Our target is dTDP-4-dehydrorhamnose 3,5-epimerase, an enzyme of rhamnose biosynthesis. The site we're looking at is a patch of strands and loops, and facing it is a helical minibinder of 63 residues.

Here is the target: MTKYAAPSRQLIEGVKTKPLRLVPDERGWLLEILRVDETDLFSTFGQVYVSATYPGVVKAWHYHKDQTDNFACVAGMVKLVLVDTRDASPTKGFVNEFFLGTQNPTLVQVPNLVYHGWKCIGLEPSLVVNIPNEPYNREQPDEYRLEPHGSLPYDWSRKDG

And here is the starting binder: MEKYTEEEKERNAKWMLRDYLLMKALGFSLEEFIEKQEYDLKHSIPNYPELLEVFKEEVKKYE

The two are predicted to dock like this:
Amino acid sequence: MTKYAAPSRQLIEGVKTKPLRLVPDERGWLLEILRVDETDLFSTFGQVYVSATYPGVVKAWHYHKDQTDNFACVAGMVKLVLVDTRDASPTKGFVNEFFLGTQNPTLVQVPNLVYHGWKCIGLEPSLVVNIPNEPYNREQPDEYRLEPHGSLPYDWSRKDG
Amino acid sequence: MEKYTEEEKERNAKWMLRDYLLMKALGFSLEEFIEKQEYDLKHSIPNYPELLEVFKEEVKKYE
Repeated sequence: MTKYAAPSRQLIEGVKTKPLRLVPDERGWLLEILRVDETDLFSTFGQVYVSATYPGVVKAWHYHKDQTDNFACVAGMVKLVLVDTRDASPTKGFVNEFFLGTQNPTLVQVPNLVYHGWKCIGLEPSLVVNIPNEPYNREQPDEYRLEPHGSLPYDWSRKDG
Repeated sequence: MEKYTEEEKERNAKWMLRDYLLMKALGFSLEEFIEKQEYDLKHSIPNYPELLEVFKEEVKKYE
């Protein structure tokens, strides 16, 4: 018997995705992530930041009371994992997995109160861009954490096929 | 949790070296850089102390 939840094919309530277009030319490439006129995704600008993660490293679990996150992986590859623990959610208990990088350029919008984290699954450090709708508040951070292993029913270990 | 192989330790120590050299230019000490990495490494990579030793040897080559 395993205590880990299997990933759900259905999206967690409030989670949105957008395929991103990587535009190459002879100088390199450009990847547009989020636009103010994408009103089904964009509400307000809070900040933009990049998080680098070394191969095999897990950065989890995080959630925000008010902040909505917009994640895109622009270098390397991550497995982004979401876990819905919200009491009133129709998708409570769901786990979503996303395999992100330039091989699958995708923005994932994570609503407030949904736990999230990622593991760098490639051979190079991953770069995850986040464009939240709230700025970081140094005095009262809107960031809540659980231990990456043993706190939620998710197994970060690699599954070979 | 998965250990780094010998090849992974060497490769990832070089990525850490590149990042450290950039952070050093911003005023971070080696000790501060390591402290910032240890939490995530400790929770992810069981043999991270061996990685850190390889990384420190790489740093010596540049200092």

Nothing here is measured: every structure and binding effect is a computed prediction.

The binder's first helix lies against target Tyr54, Pro55, Glu124 and Pro125. Its second helix and the following loop meet the target strand from Gly56 to Lys59 and the target loop from Glu147 to His149, while its N-terminus reaches target Lys119 and Arg158. We compare each mutant with the parent, meaning the best design so far.

For the Y4W+Y39R mutant, we'd expect weaker binding than the parent's. Binder Tyr4, in the N-terminal loop, rests on target Pro55 and hydrogen-bonds to its backbone; binder Tyr39, on helix 2, only grazes target Glu147 and Pro148. The mutant can't be placed reliably. Losing the Tyr4 hydroxyl may matter, but we can't separate the two replacements.

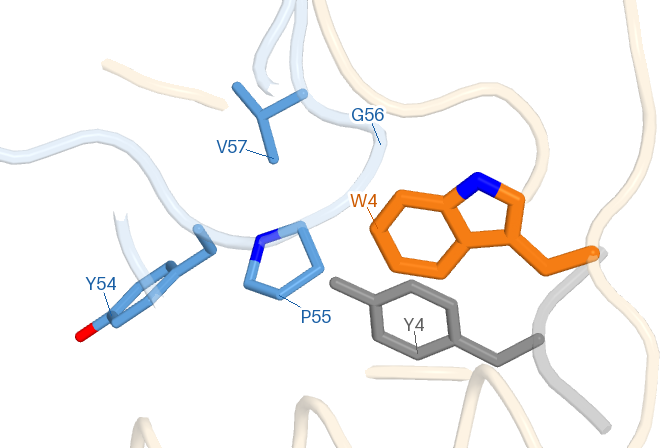
Y4W, with the old side chain gray, the new one orange, and target Tyr54 to Val57 blue. Each close-up shows one of several predicted models, with close polar atoms joined by dashes; some don't hold up in repeat predictions, and the text doesn't count them.

With D19V, predicted affinity falls. On helix 1, binder Asp19 touches target Tyr54 and hydrogen-bonds to it. Valine's side chain can't make that bond, a plausible reason for the loss, though the mutant's own contacts are uncertain.

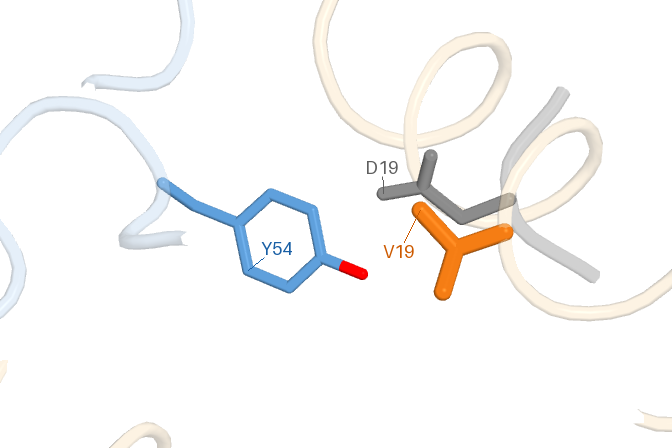
D19V beside target Tyr54.

Computed binding for N12Y seems weaker than for the parent. Binder Asn12, also on helix 1, sits against target Pro55. With tyrosine no dependable arrangement emerges, perhaps because the ring needs more room than this spot offers.

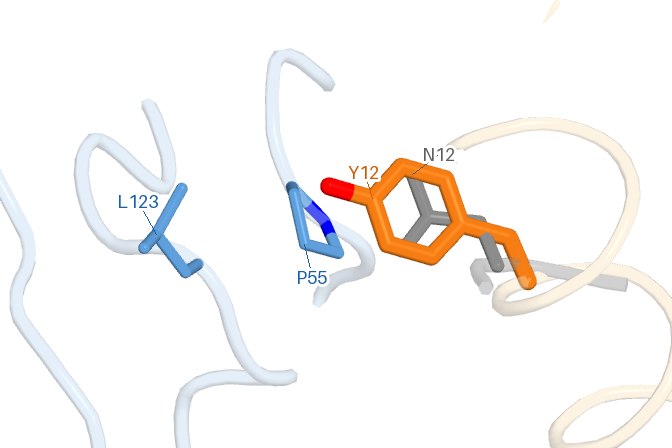
N12Y with target Pro55 and Leu123.

If we make R11M, the mutant is predicted to match the parent, which we keep. Arginine and methionine both just brush target Leu123 from helix 1, so the charge here appears to contribute little.

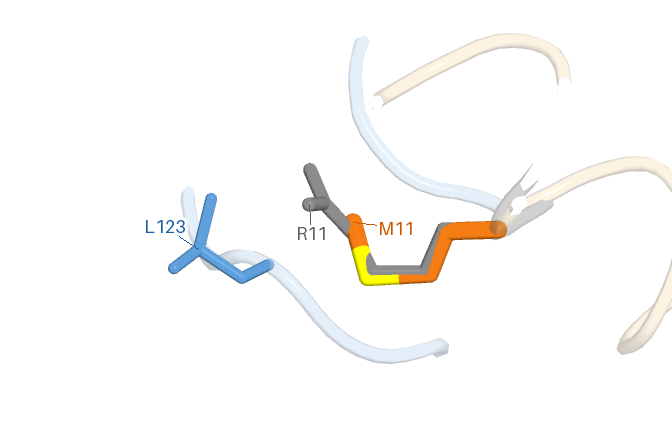
R11M near target Leu123.

For F33I, we'd expect far weaker binding. Binder Phe33, on helix 2, hardly reaches target Tyr54, so direct contact doesn't explain the drop. The ring may support the binder's own helices, but we have no trustworthy mutant complex to check.

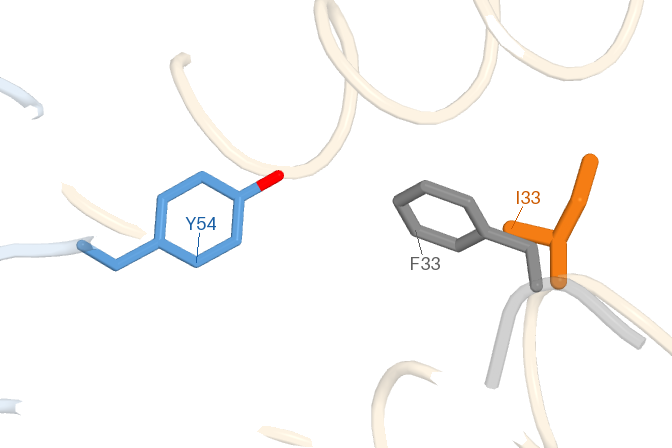
F33I laid onto the parent's pose, near target Tyr54.

K36M raises the binder's predicted affinity. Neither lysine nor methionine at this helix 2 position keeps a contact with the target, and elsewhere binder Tyr4 stops resting on target Pro55. The contacts don't explain the gain. This mutant becomes the parent.

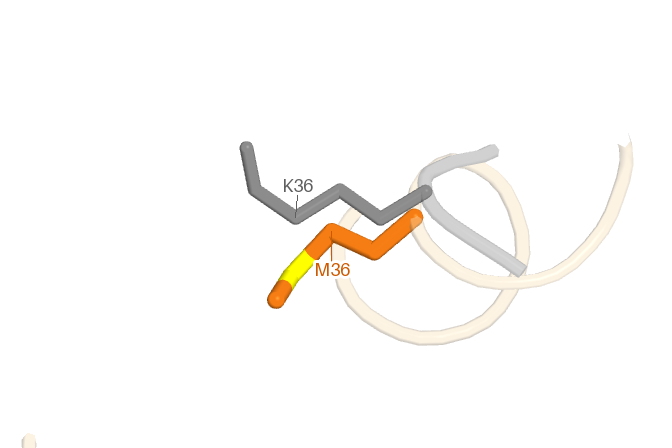
K36M, with no target residue close enough to draw.

Modelled binding for E2P+M16N looks far weaker than the parent's. In the N-terminal loop, binder Glu2 forms a salt bridge with target Lys119, leans on target Arg158 and hydrogen-bonds to its backbone. Binder Met16, on helix 1, covers target Tyr54. The mutant has no well-defined placement; losing the charge, the hydrophobic cover or both could be responsible.

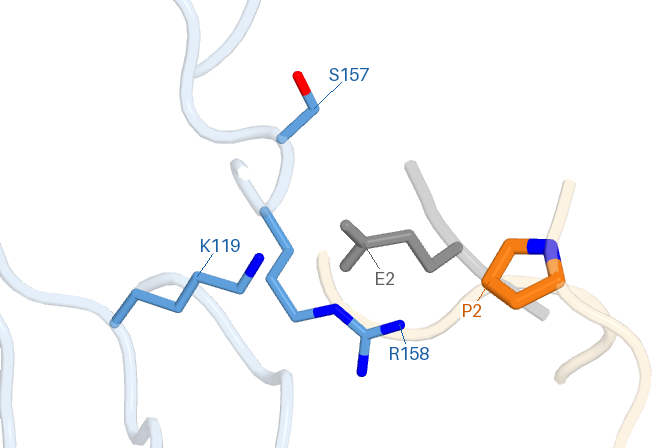
E2P laid onto the parent's pose, with target Lys119, Ser157 and Arg158.

Make Y39N, and the parent is predicted to remain the better binder. Tyrosine skims target Glu147 from helix 2, whereas the shorter asparagine holds no lasting contact. Even that marginal reach may be useful.

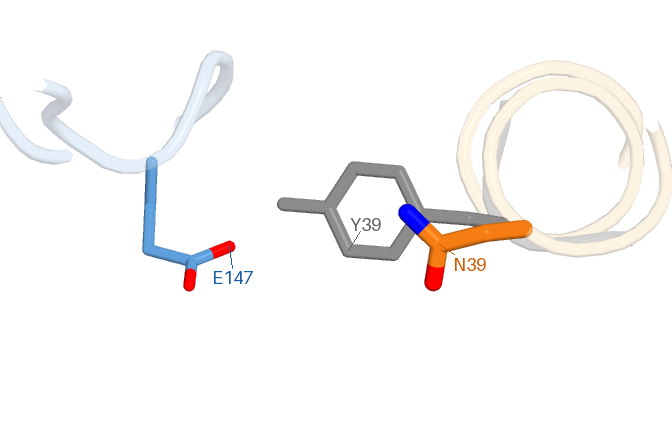
Y39N near target Glu147.

For S44E, we'd expect binding far below the parent's. Binder Ser44 ends helix 2, nestling against target Val57 and hydrogen-bonding to the backbone of target Val58. Glutamate is longer, charged and lacks the hydroxyl donor, so it probably fits poorly; how this mutant would sit is unresolved.

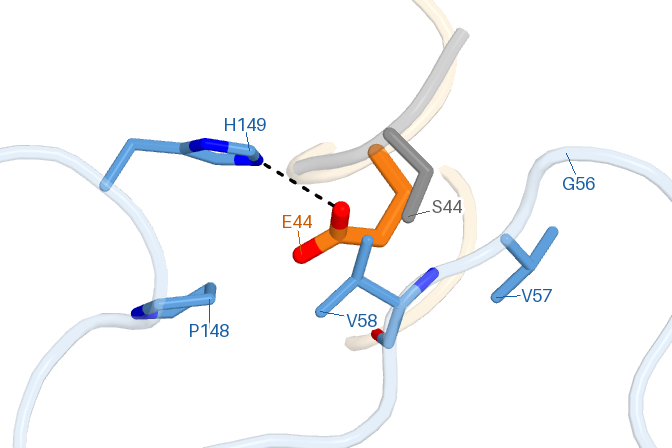
S44E with target Gly56 to Val58, Pro148 and His149.

With S44I, predicted affinity falls steeply. Isoleucine might seem a natural partner for target Val57, yet again we get no convincing complex. Both replacements of binder Ser44 add bulk and remove the hydroxyl, suggesting that small size, the hydrogen bond or both are needed.

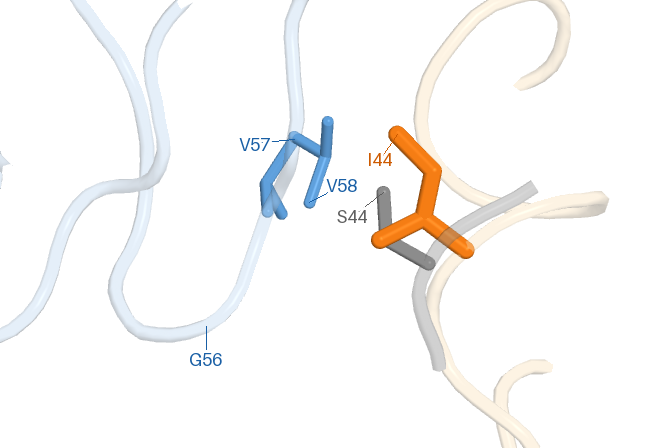
S44I laid onto the parent's pose, with target Gly56 to Val58.

Computed binding for I45M appears much weaker than the parent's. Binder Ile45, in the loop after helix 2, lies over target Gly56 and Val57. The mutant's geometry is uncertain, but since methionine is also hydrophobic, isoleucine's compact, branched shape is probably what counts.

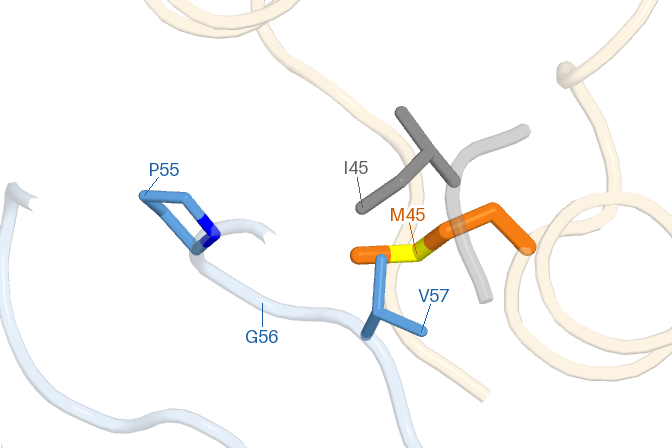
I45M with target Pro55 to Val57.

If A25Q+K56R goes ahead, the mutant is predicted to outperform the parent. Binder positions 25, on helix 1, and 56, on helix 3, have no persistent target contact before or after. Any benefit is presumably indirect, and we can't credit either replacement alone. Both carry forward.

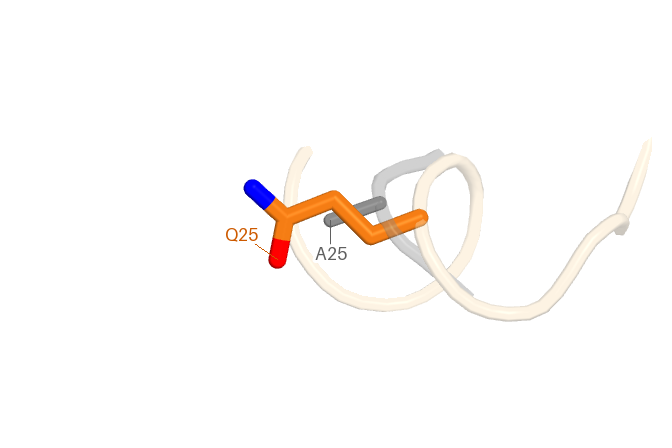
A25Q, with no target residue near enough to show.

For W15Y, we'd expect weaker binding. Binder Trp15, on helix 1, spans target Tyr54, Glu124 and Pro125. Tyrosine keeps those partners, adds target Pro55 and hydrogen-bonds to the backbone of target Leu123. So extra contacts needn't help; tryptophan's broader ring may simply bury this surface better.

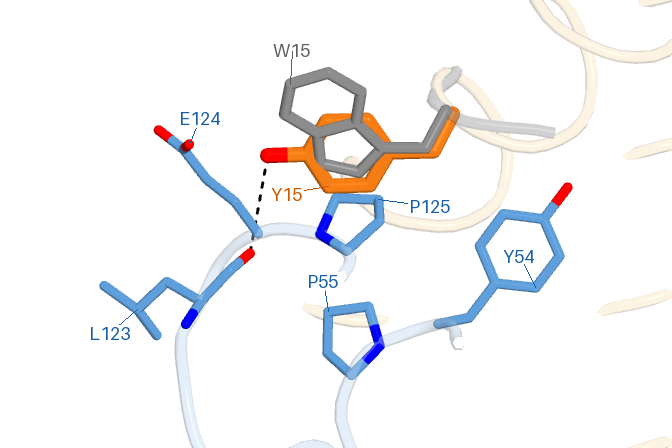
W15Y with target Tyr54, Pro55 and Leu123 to Pro125.

With S29T+Q37N, predicted affinity holds about steady, and the parent stays. Binder loop position 29 doesn't settle against the target with either residue, and position 37, on helix 2, still only brushes target Tyr54. These conservative, peripheral replacements seem tolerated together.

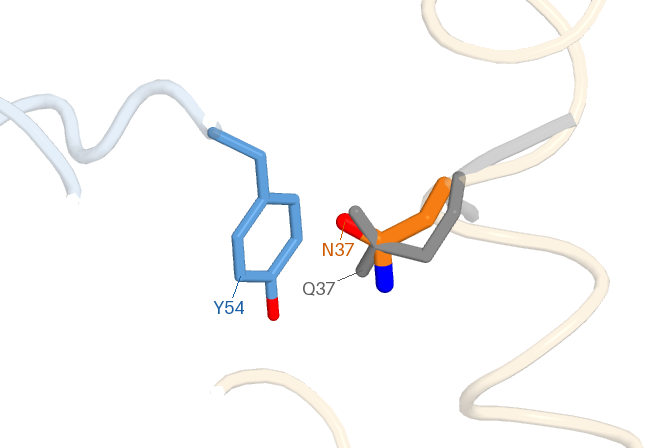
Q37N near target Tyr54.

Modelled binding for Y4F seems weaker than the parent's. Without its hydroxyl, this binder loop residue loses the hydrogen bond to target Pro55's backbone and settles on target Gly56. Binder Arg11 gains contact with target Leu123, and binder Asn12 and Trp15 make new interactions with target Pro55. But binder Glu2 loses its salt bridge, and binder Ile45 leaves target Gly56. The hydroxyl may help hold the wider interface in register.

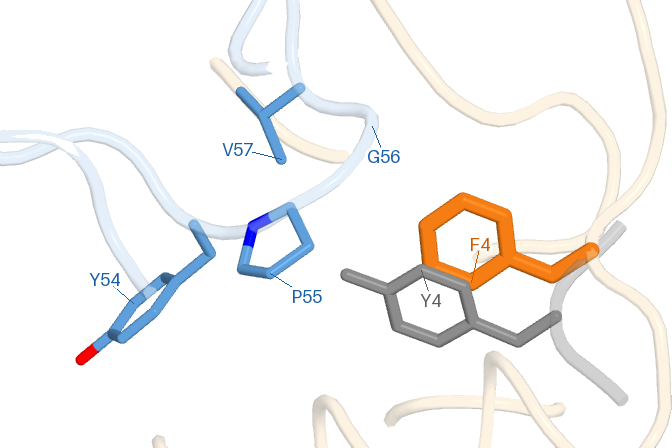
Y4F with target Tyr54 to Val57.

If we make E2L, the parent is predicted to be the better binder by far. Leucine gives up the binder loop's interactions with target Lys119 and Arg158 and finds no stable substitute. This time Glu2 changes alone, which points to its carboxylate as an anchor.

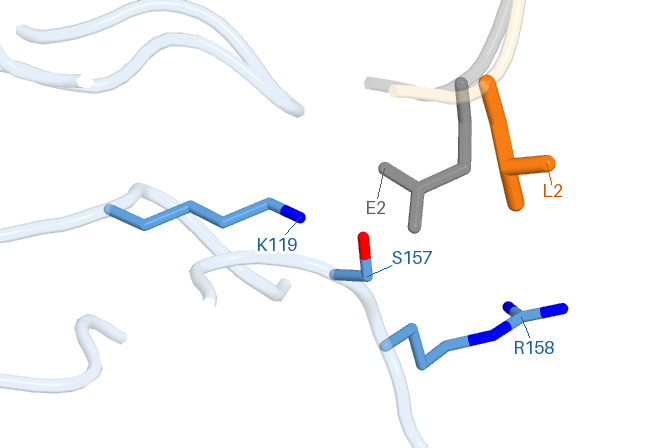
E2L with target Lys119, Ser157 and Arg158.

For L26Q, we'd expect stronger binding than the parent's, and the replacement is kept. Neither side chain at this helix 1 position engages the target consistently. Elsewhere, binder Asp40 shifts from target Lys59 to Val57, hinting at a subtle repositioning, though the cause of the gain remains unclear.

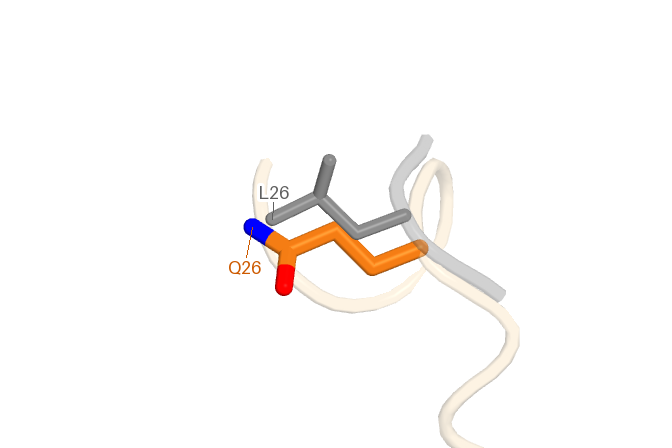
L26Q, with no target residue within drawing range.

That gives us the best design overall, A25Q+L26Q+K36M+K56R: MEKYTEEEKERNAKWMLRDYLLMKQQGFSLEEFIEMQEYDLKHSIPNYPELLEVFREEVKKYE

It is predicted to bind far better than the starting binder, with a confidently modelled interface. Yet none of its replacements makes a sustained contact with the target.

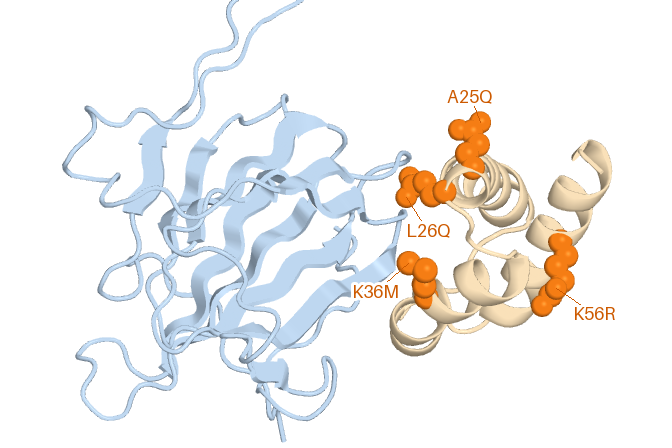
The final complex, with the target pale blue, the binder pale orange, and side chains that differ from the start as orange spheres.

So what does this target want? At the binder's N-terminus, the predictions favor an acidic Glu2 for target Lys119 and Arg158, and a hydroxyl-bearing Tyr4 for the backbone of target Pro55. On helix 1, they favor a modestly sized Asn12 against that proline, with a broad aromatic Trp15 and a hydrogen-bonding Asp19 at target Tyr54. Against the target strand, they prefer a small, polar Ser44 and a branched, hydrophobic Ile45.

The binder's aromatic Phe33 and Tyr39 also look worth keeping, and Tyr39 ends up hydrogen-bonded to target Glu147. Binder Met1, Met16, Asp40 and His43 complete the modelled interface, though none is tested on its own.

The predictions argue against adding bulk at binder positions 12 and 44, stripping away the polar anchors, or assuming that a similar side chain will do at a close contact. They favor preserving this binding face and seeking gains at helix positions that stay off the target.